# Antibody contacts on a Solirubrobacter cupin domain

The target is a cupin domain from Solirubrobacter, possibly part of a larger protein. The site consists mostly of loops, with one arginine on a strand.

Target sequence: MAALTSPSRSDSVGYGVTLTFETLGADAPLRVRPWDDTLLRVIDGVIALRFDGEERLLSPGGEAIVPAGFHHTMCAVTGEARIVMGYRRAFKGAA

Starting antibody Fv: VH: EVQLVESGGGLVQPGGSLRLSCAASGFSISDYFMHWVRQAPGKGLEWVASIFAGDGNTYYADSVKGRFTISADTSKNTAYLQMNSLRAEDTAVYYCARGGEDGHVMTFAYWGQGTLVTVSS VL: DIQMTQSPSSLSASVGDRVTITCRASQSISNYLAWYQQKPGKAPKLLIYSASKLQSGVPSRFSGSRSGTDFTLTISSLQPEDFATYYCQQHYDPPLTFGQGTKVEIK

Numbering runs sequentially along each chain, not by an antibody scheme. All structures and outcomes here were computed rather than measured, and real binding may differ.

## The heavy-chain loops around target L30–W35 and G69–H71

Round 1 made heavy-chain D102→K and G103→Q in the starting design, the first lead. D102 had rested on target F70 and hydrogen-bonded to H71's side chain and backbone, while G103 had a backbone hydrogen bond with target G69. The result was a far poorer predicted binder. It could not be placed reliably, perhaps because lysine cannot accept hydrogen bonds as aspartate does.

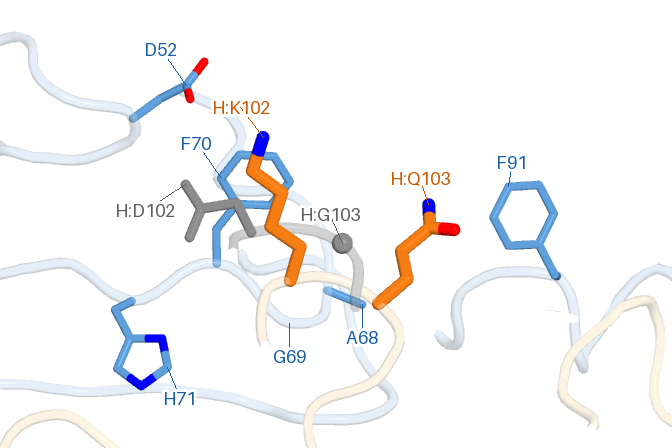
Heavy-chain D102→K and G103→Q near target G69, F70 and H71, with old side chains gray, new ones orange and target residues blue. These views use one predicted model apiece and draw its polar contacts as dashes; some don't hold up in repeat predictions, and the text doesn't count them.

Round 2 tried heavy-chain F33→Y and E101→Y. F33 had lain against target V32 and P34, and E101 had no lasting contact. The pair was expected to help and became the current lead. Y33 kept both contacts and Y101 reached target H71, although heavy-chain V105 left target V32. The added ring against histidine may explain the gain, but neither change was tested alone.

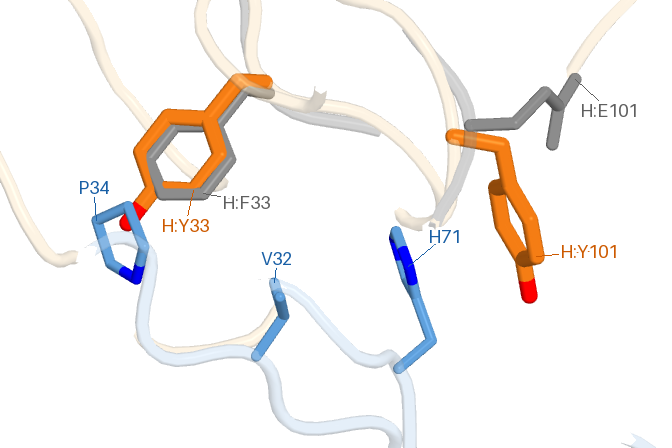
Heavy-chain F33→Y and E101→Y with target V32, P34 and H71.

In round 3, heavy-chain Y33→A removed the ring on target V32 and P34, and D102→F replaced the hydrogen-bond partner of target H71. These changes were expected to hurt badly and were dropped. No dependable pose emerged, plausibly because both loops lost their footing together.

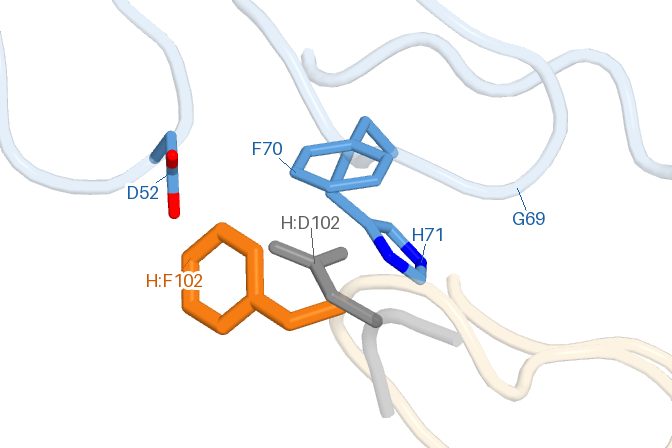
Heavy-chain D102→F beside target D52, G69, F70 and H71.

Round 4 paired heavy-chain F52→Q with Y59→W. F52 had spanned target L30, R31, V32 and H71, and Y59 had covered target P34 and W35. This was a much poorer predicted binder, with an uncertain position. Glutamine may have been too polar for that patch, or tryptophan too bulky for its own.

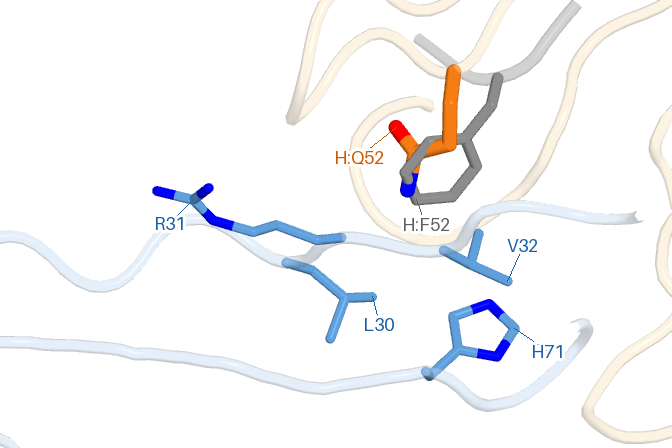
Heavy-chain F52→Q among target L30, R31, V32 and H71.

Round 5 brought heavy-chain N57→G and Y101→R. N57 had only grazed target V32 and R33, while Y101 had leaned on target H71. The changes were expected to hurt greatly. The complex was too uncertain to read, though losing the ring or loosening CDR-H2 with glycine could have contributed.

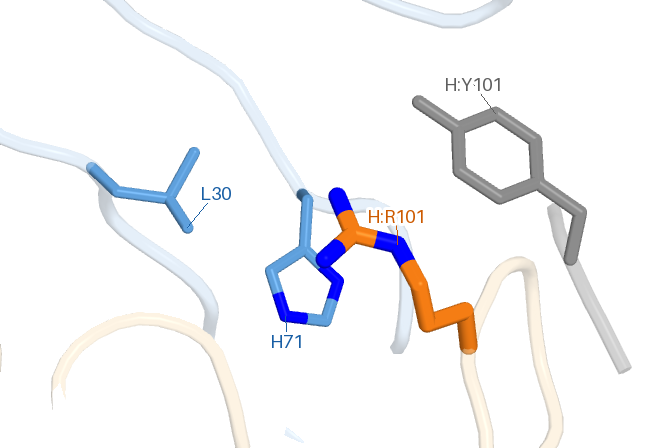
Heavy-chain Y101→R near target L30 and H71.

## The edges of the site and the CDR-H2 face

Round 6 combined heavy-chain S30→T with light-chain Y32→E. S30 had brushed target L30, and Y32 had touched target K92. Predicted binding was essentially unchanged, so the current lead stayed. T30 remained marginal, E32 added a salt bridge to K92, and heavy-chain V105 regained target V32. Water may have offset the value of a charge pair at this edge.

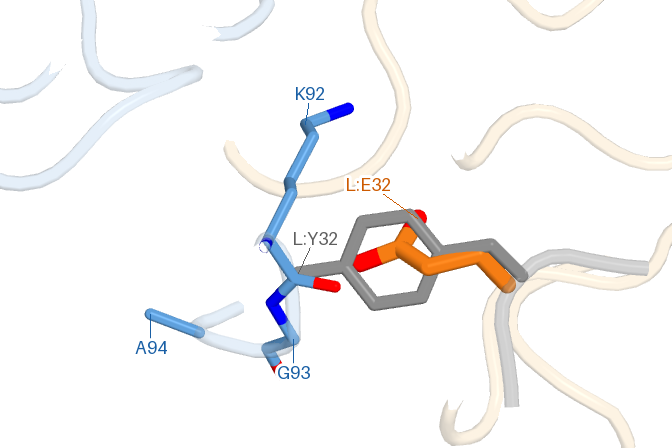
Light-chain Y32→E beside target K92, G93 and A94.

Round 7 tested heavy-chain F52→Y and Y101→I, at the two rings touching target H71, with F52 also covering target L30–V32. The variant was a poorer predicted binder. Y52 gained a hydrogen bond to the L30 backbone and kept R31 and V32, but neither new residue held H71. That loss probably outweighed the new bond.

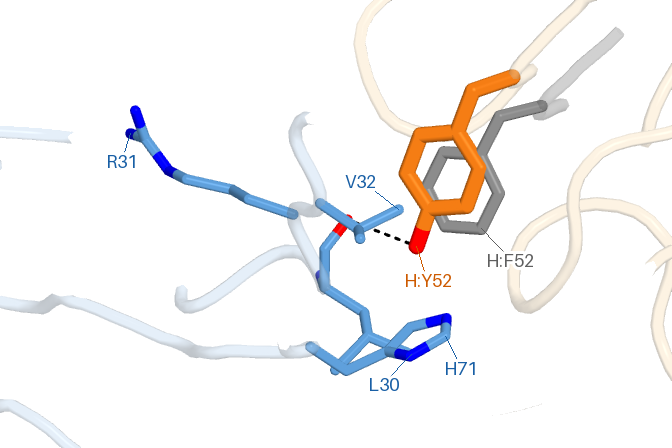
Heavy-chain F52→Y with target L30, R31, V32 and H71.

In round 8, heavy-chain Y59→R altered the contact with target P34 and W35, and Y101→F the one with target H71. Together they were expected to hurt. F101 still met H71, whereas R59 retained only W35. This pointed tentatively to position 59, where a flat ring may cover proline better than a flexible, charged chain.

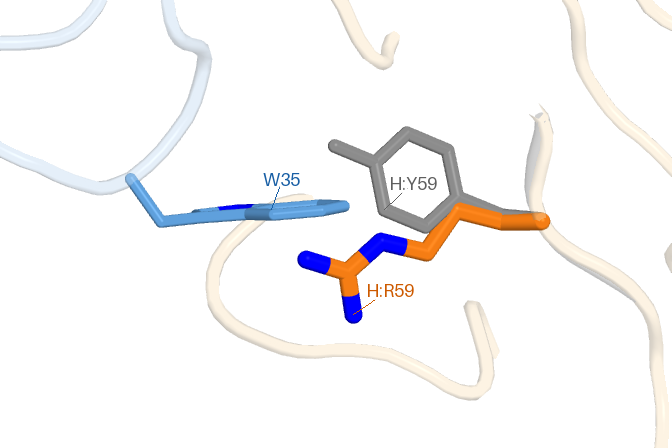
Heavy-chain Y59→R beside target W35, with the old binder overlaid on the new pose.

Round 9 made heavy-chain G54→A and light-chain Y92→F. G54 had scarcely reached target L30. Y92 had touched target K92 and hydrogen-bonded through its backbone to both K92 and target W35. The design was a comparable predicted binder and was not kept. A54 settled against L30 and heavy-chain V105 regained target V32, while F92 lost the W35 bond, so small effects may have cancelled.

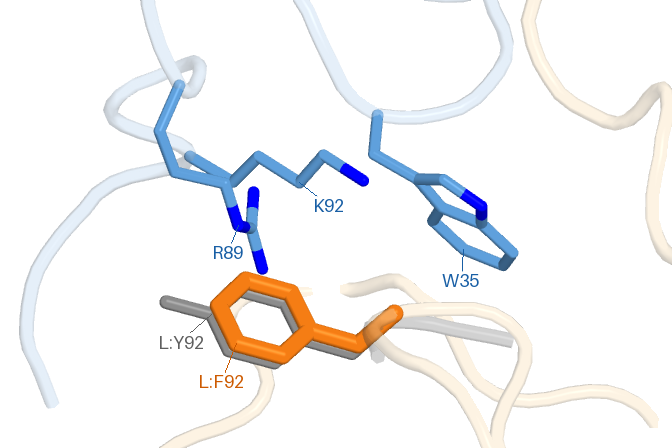
Light-chain Y92→F near target W35, R89 and K92.

Round 10 put charges at two heavy-chain positions: G54→E, at the fringe of target L30, and Y59→K, over target P34 and W35. A poorer predicted binder resulted. Its pose was unreliable, but charged groups would seem ill suited to these largely nonpolar neighbours.

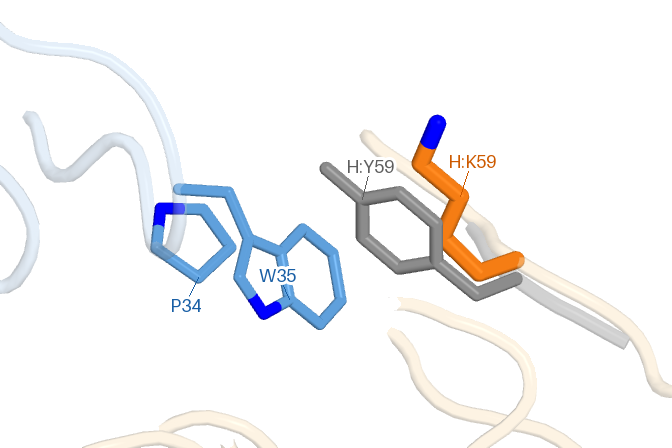
Heavy-chain Y59→K with target P34 and W35.

Round 11 changed heavy-chain D31→S and light-chain Y32→H. D31 had touched target L30 and bonded through its backbone to target H71, while Y32 had rested on target K92. The pair was expected to make little difference and was set aside. S31 preserved the backbone bond, but both side-chain contacts disappeared, suggesting that they contributed little.

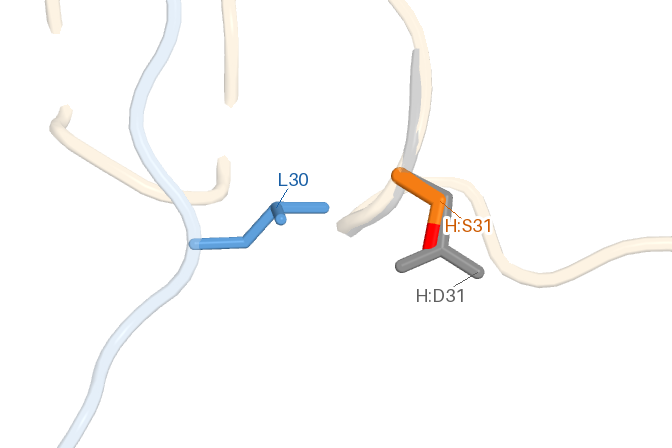
Heavy-chain D31→S near target L30, with the old binder overlaid on the new pose.

## The two CDR3 loops and their neighbours

Round 12 introduced light-chain Y92→R and P94→R. Y92 had engaged target W35 and K92, and P94 had sat against W35. This gave a better predicted binder, which became the current lead. R92 lay against target F91 and hydrogen-bonded to the K92 backbone. R94 kept W35 despite approaching the like charge of target R89, and heavy-chain N57 gained a hydrogen bond to target R33. Arginine can lie favorably along aromatic rings, which may have helped, though the credit could not be divided.

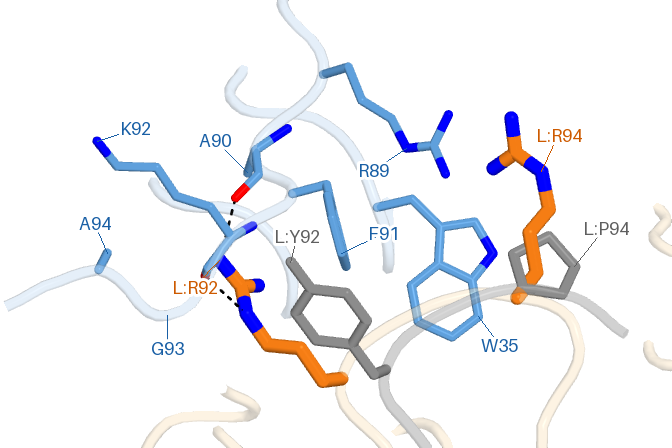
Light-chain Y92→R and P94→R among target W35, R89, F91 and K92.

Round 13 tried heavy-chain Y59→E and D102→P. Y59 had covered target P34 and W35, and D102 had contacted target F70 and hydrogen-bonded to H71. The changes were expected to hurt severely. E59 bonded to W35 but left P34, and P102 had no stable contact. The antibody shifted, bringing heavy-chain H104 onto target A68–F70 while heavy-chain D31 lost its contacts and Y33 lost a bond to target V32. Removing the H71 anchor may have allowed the slide.

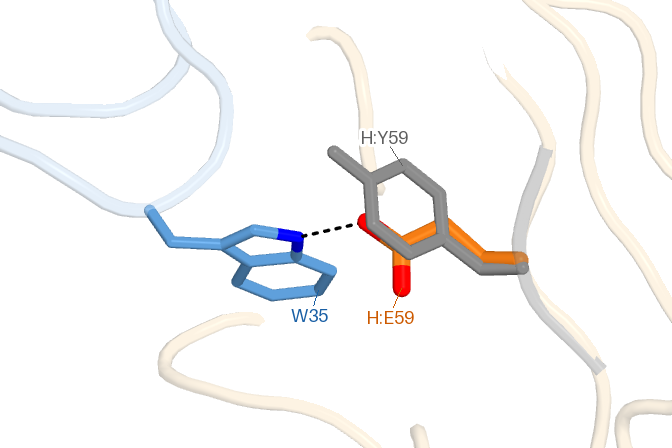
Heavy-chain Y59→E beside target W35, with the old binder overlaid on the new pose.

Round 14 replaced two heavy-chain glycines, G54→S and G103→R. The first had been just within reach of target L30, and the second had shared a backbone hydrogen bond with target G69. The variant was a better predicted binder and took over as the current lead. S54 touched L30 and bonded to its backbone, while R103 traded G69 for contact with target F70. Heavy-chain D102 and V105 made further contacts with target H71, although D102 neared the like charge of target D52 and heavy-chain N57 lost its bond to target R33. Either new side chain may have improved the fit.

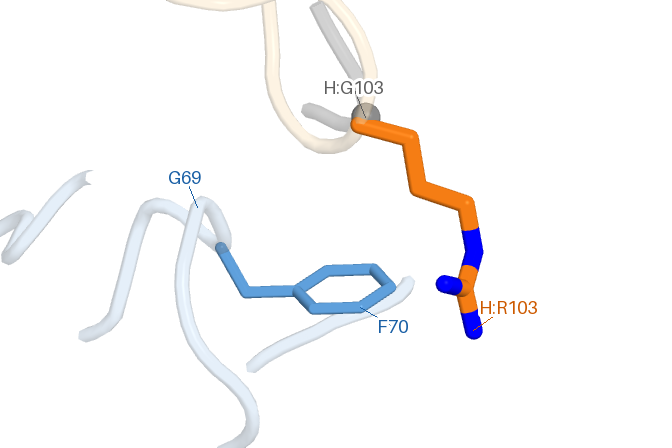
Heavy-chain G103→R with target G69 and F70.

Round 15 combined heavy-chain Y59→F, on target P34 and W35, with D102→F, at target F70 and H71. The outcome was a far poorer predicted binder. F59 kept both contacts, but F102 lost every hydrogen bond and only skimmed the target, and heavy-chain V105 left target G69 and H71. The aspartate was the likelier loss, since all four designs replacing it fared very badly, though each carried a second change.

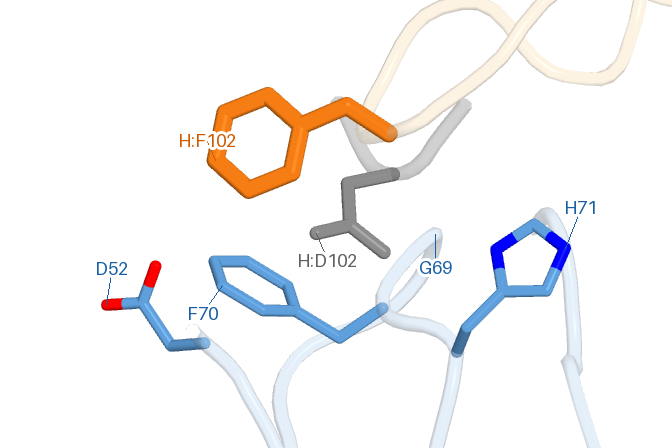
Heavy-chain D102→F near target D52, G69, F70 and H71.

Round 16 made light-chain R92→V and R94→L. R92 had touched target F91 and bonded through its backbone to target W35, while R94 had lain on W35 near target R89. The swap was expected to hurt heavily. Those contacts survived and the charge repulsion vanished, so local contacts did not explain the result. Farther away, heavy-chain Y33 and D55 lost bonds to the target V32 backbone, and heavy-chain F52 left target H71.

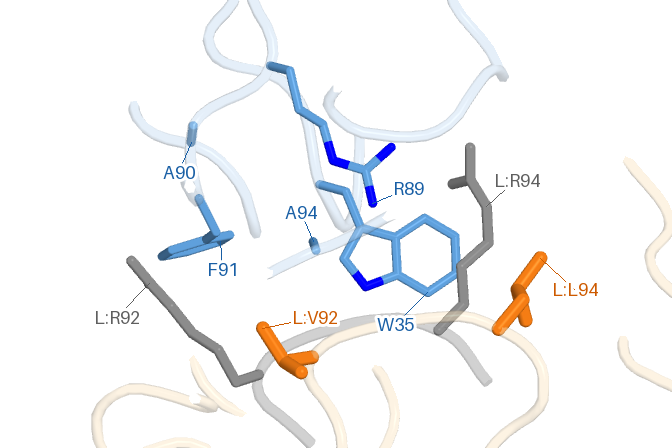
Light-chain R92→V and R94→L among target W35, R89 and F91.

## What the predictions favor at this site

The round 14 design was best overall, a far better predicted binder than the start, with a confidently modelled interface. It carried heavy-chain F33→Y, G54→S, E101→Y and G103→R, plus light-chain Y92→R and P94→R.

Final sequence: VH: EVQLVESGGGLVQPGGSLRLSCAASGFSISDYYMHWVRQAPGKGLEWVASIFASDGNTYYADSVKGRFTISADTSKNTAYLQMNSLRAEDTAVYYCARGGYDRHVMTFAYWGQGTLVTVSS VL: DIQMTQSPSSLSASVGDRVTITCRASQSISNYLAWYQQKPGKAPKLLIYSASKLQSGVPSRFSGSRSGTDFTLTISSLQPEDFATYYCQQHRDRPLTFGQGTKVEIK

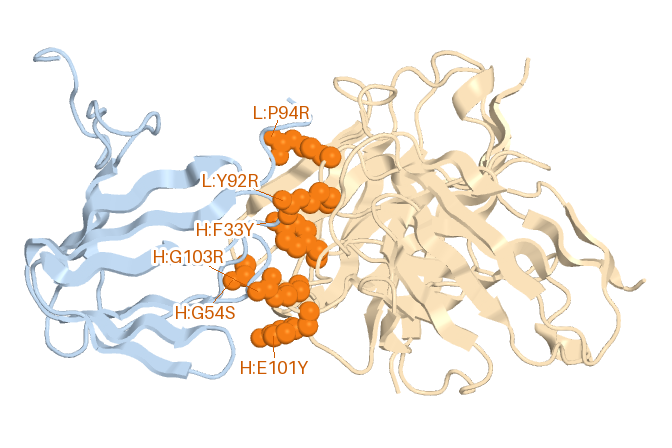
The final complex, with the target pale blue, the binder pale orange and changed side chains as orange spheres.

The predictions favor a ring-lined hold on target H71, with heavy-chain D102 supplying hydrogen bonds between F52 and Y101. Along target L30–W35, they favor heavy-chain tyrosines at 33 and 59 and a small serine at 54. Arginines at heavy-chain 103 and light-chain 92 and 94 suit target F70, F91 and W35 respectively. Heavy-chain V105 and M106 and light-chain L96 add nonpolar cover over target P34 and W35, and light-chain D93 pairs with target R89, though none of these was varied.

Because changes came in pairs, each preference is an inference. The predictions argue against replacing heavy-chain D102, putting a charge at heavy-chain 59, removing the rings around target H71, or exchanging both light-chain arginines for aliphatic residues.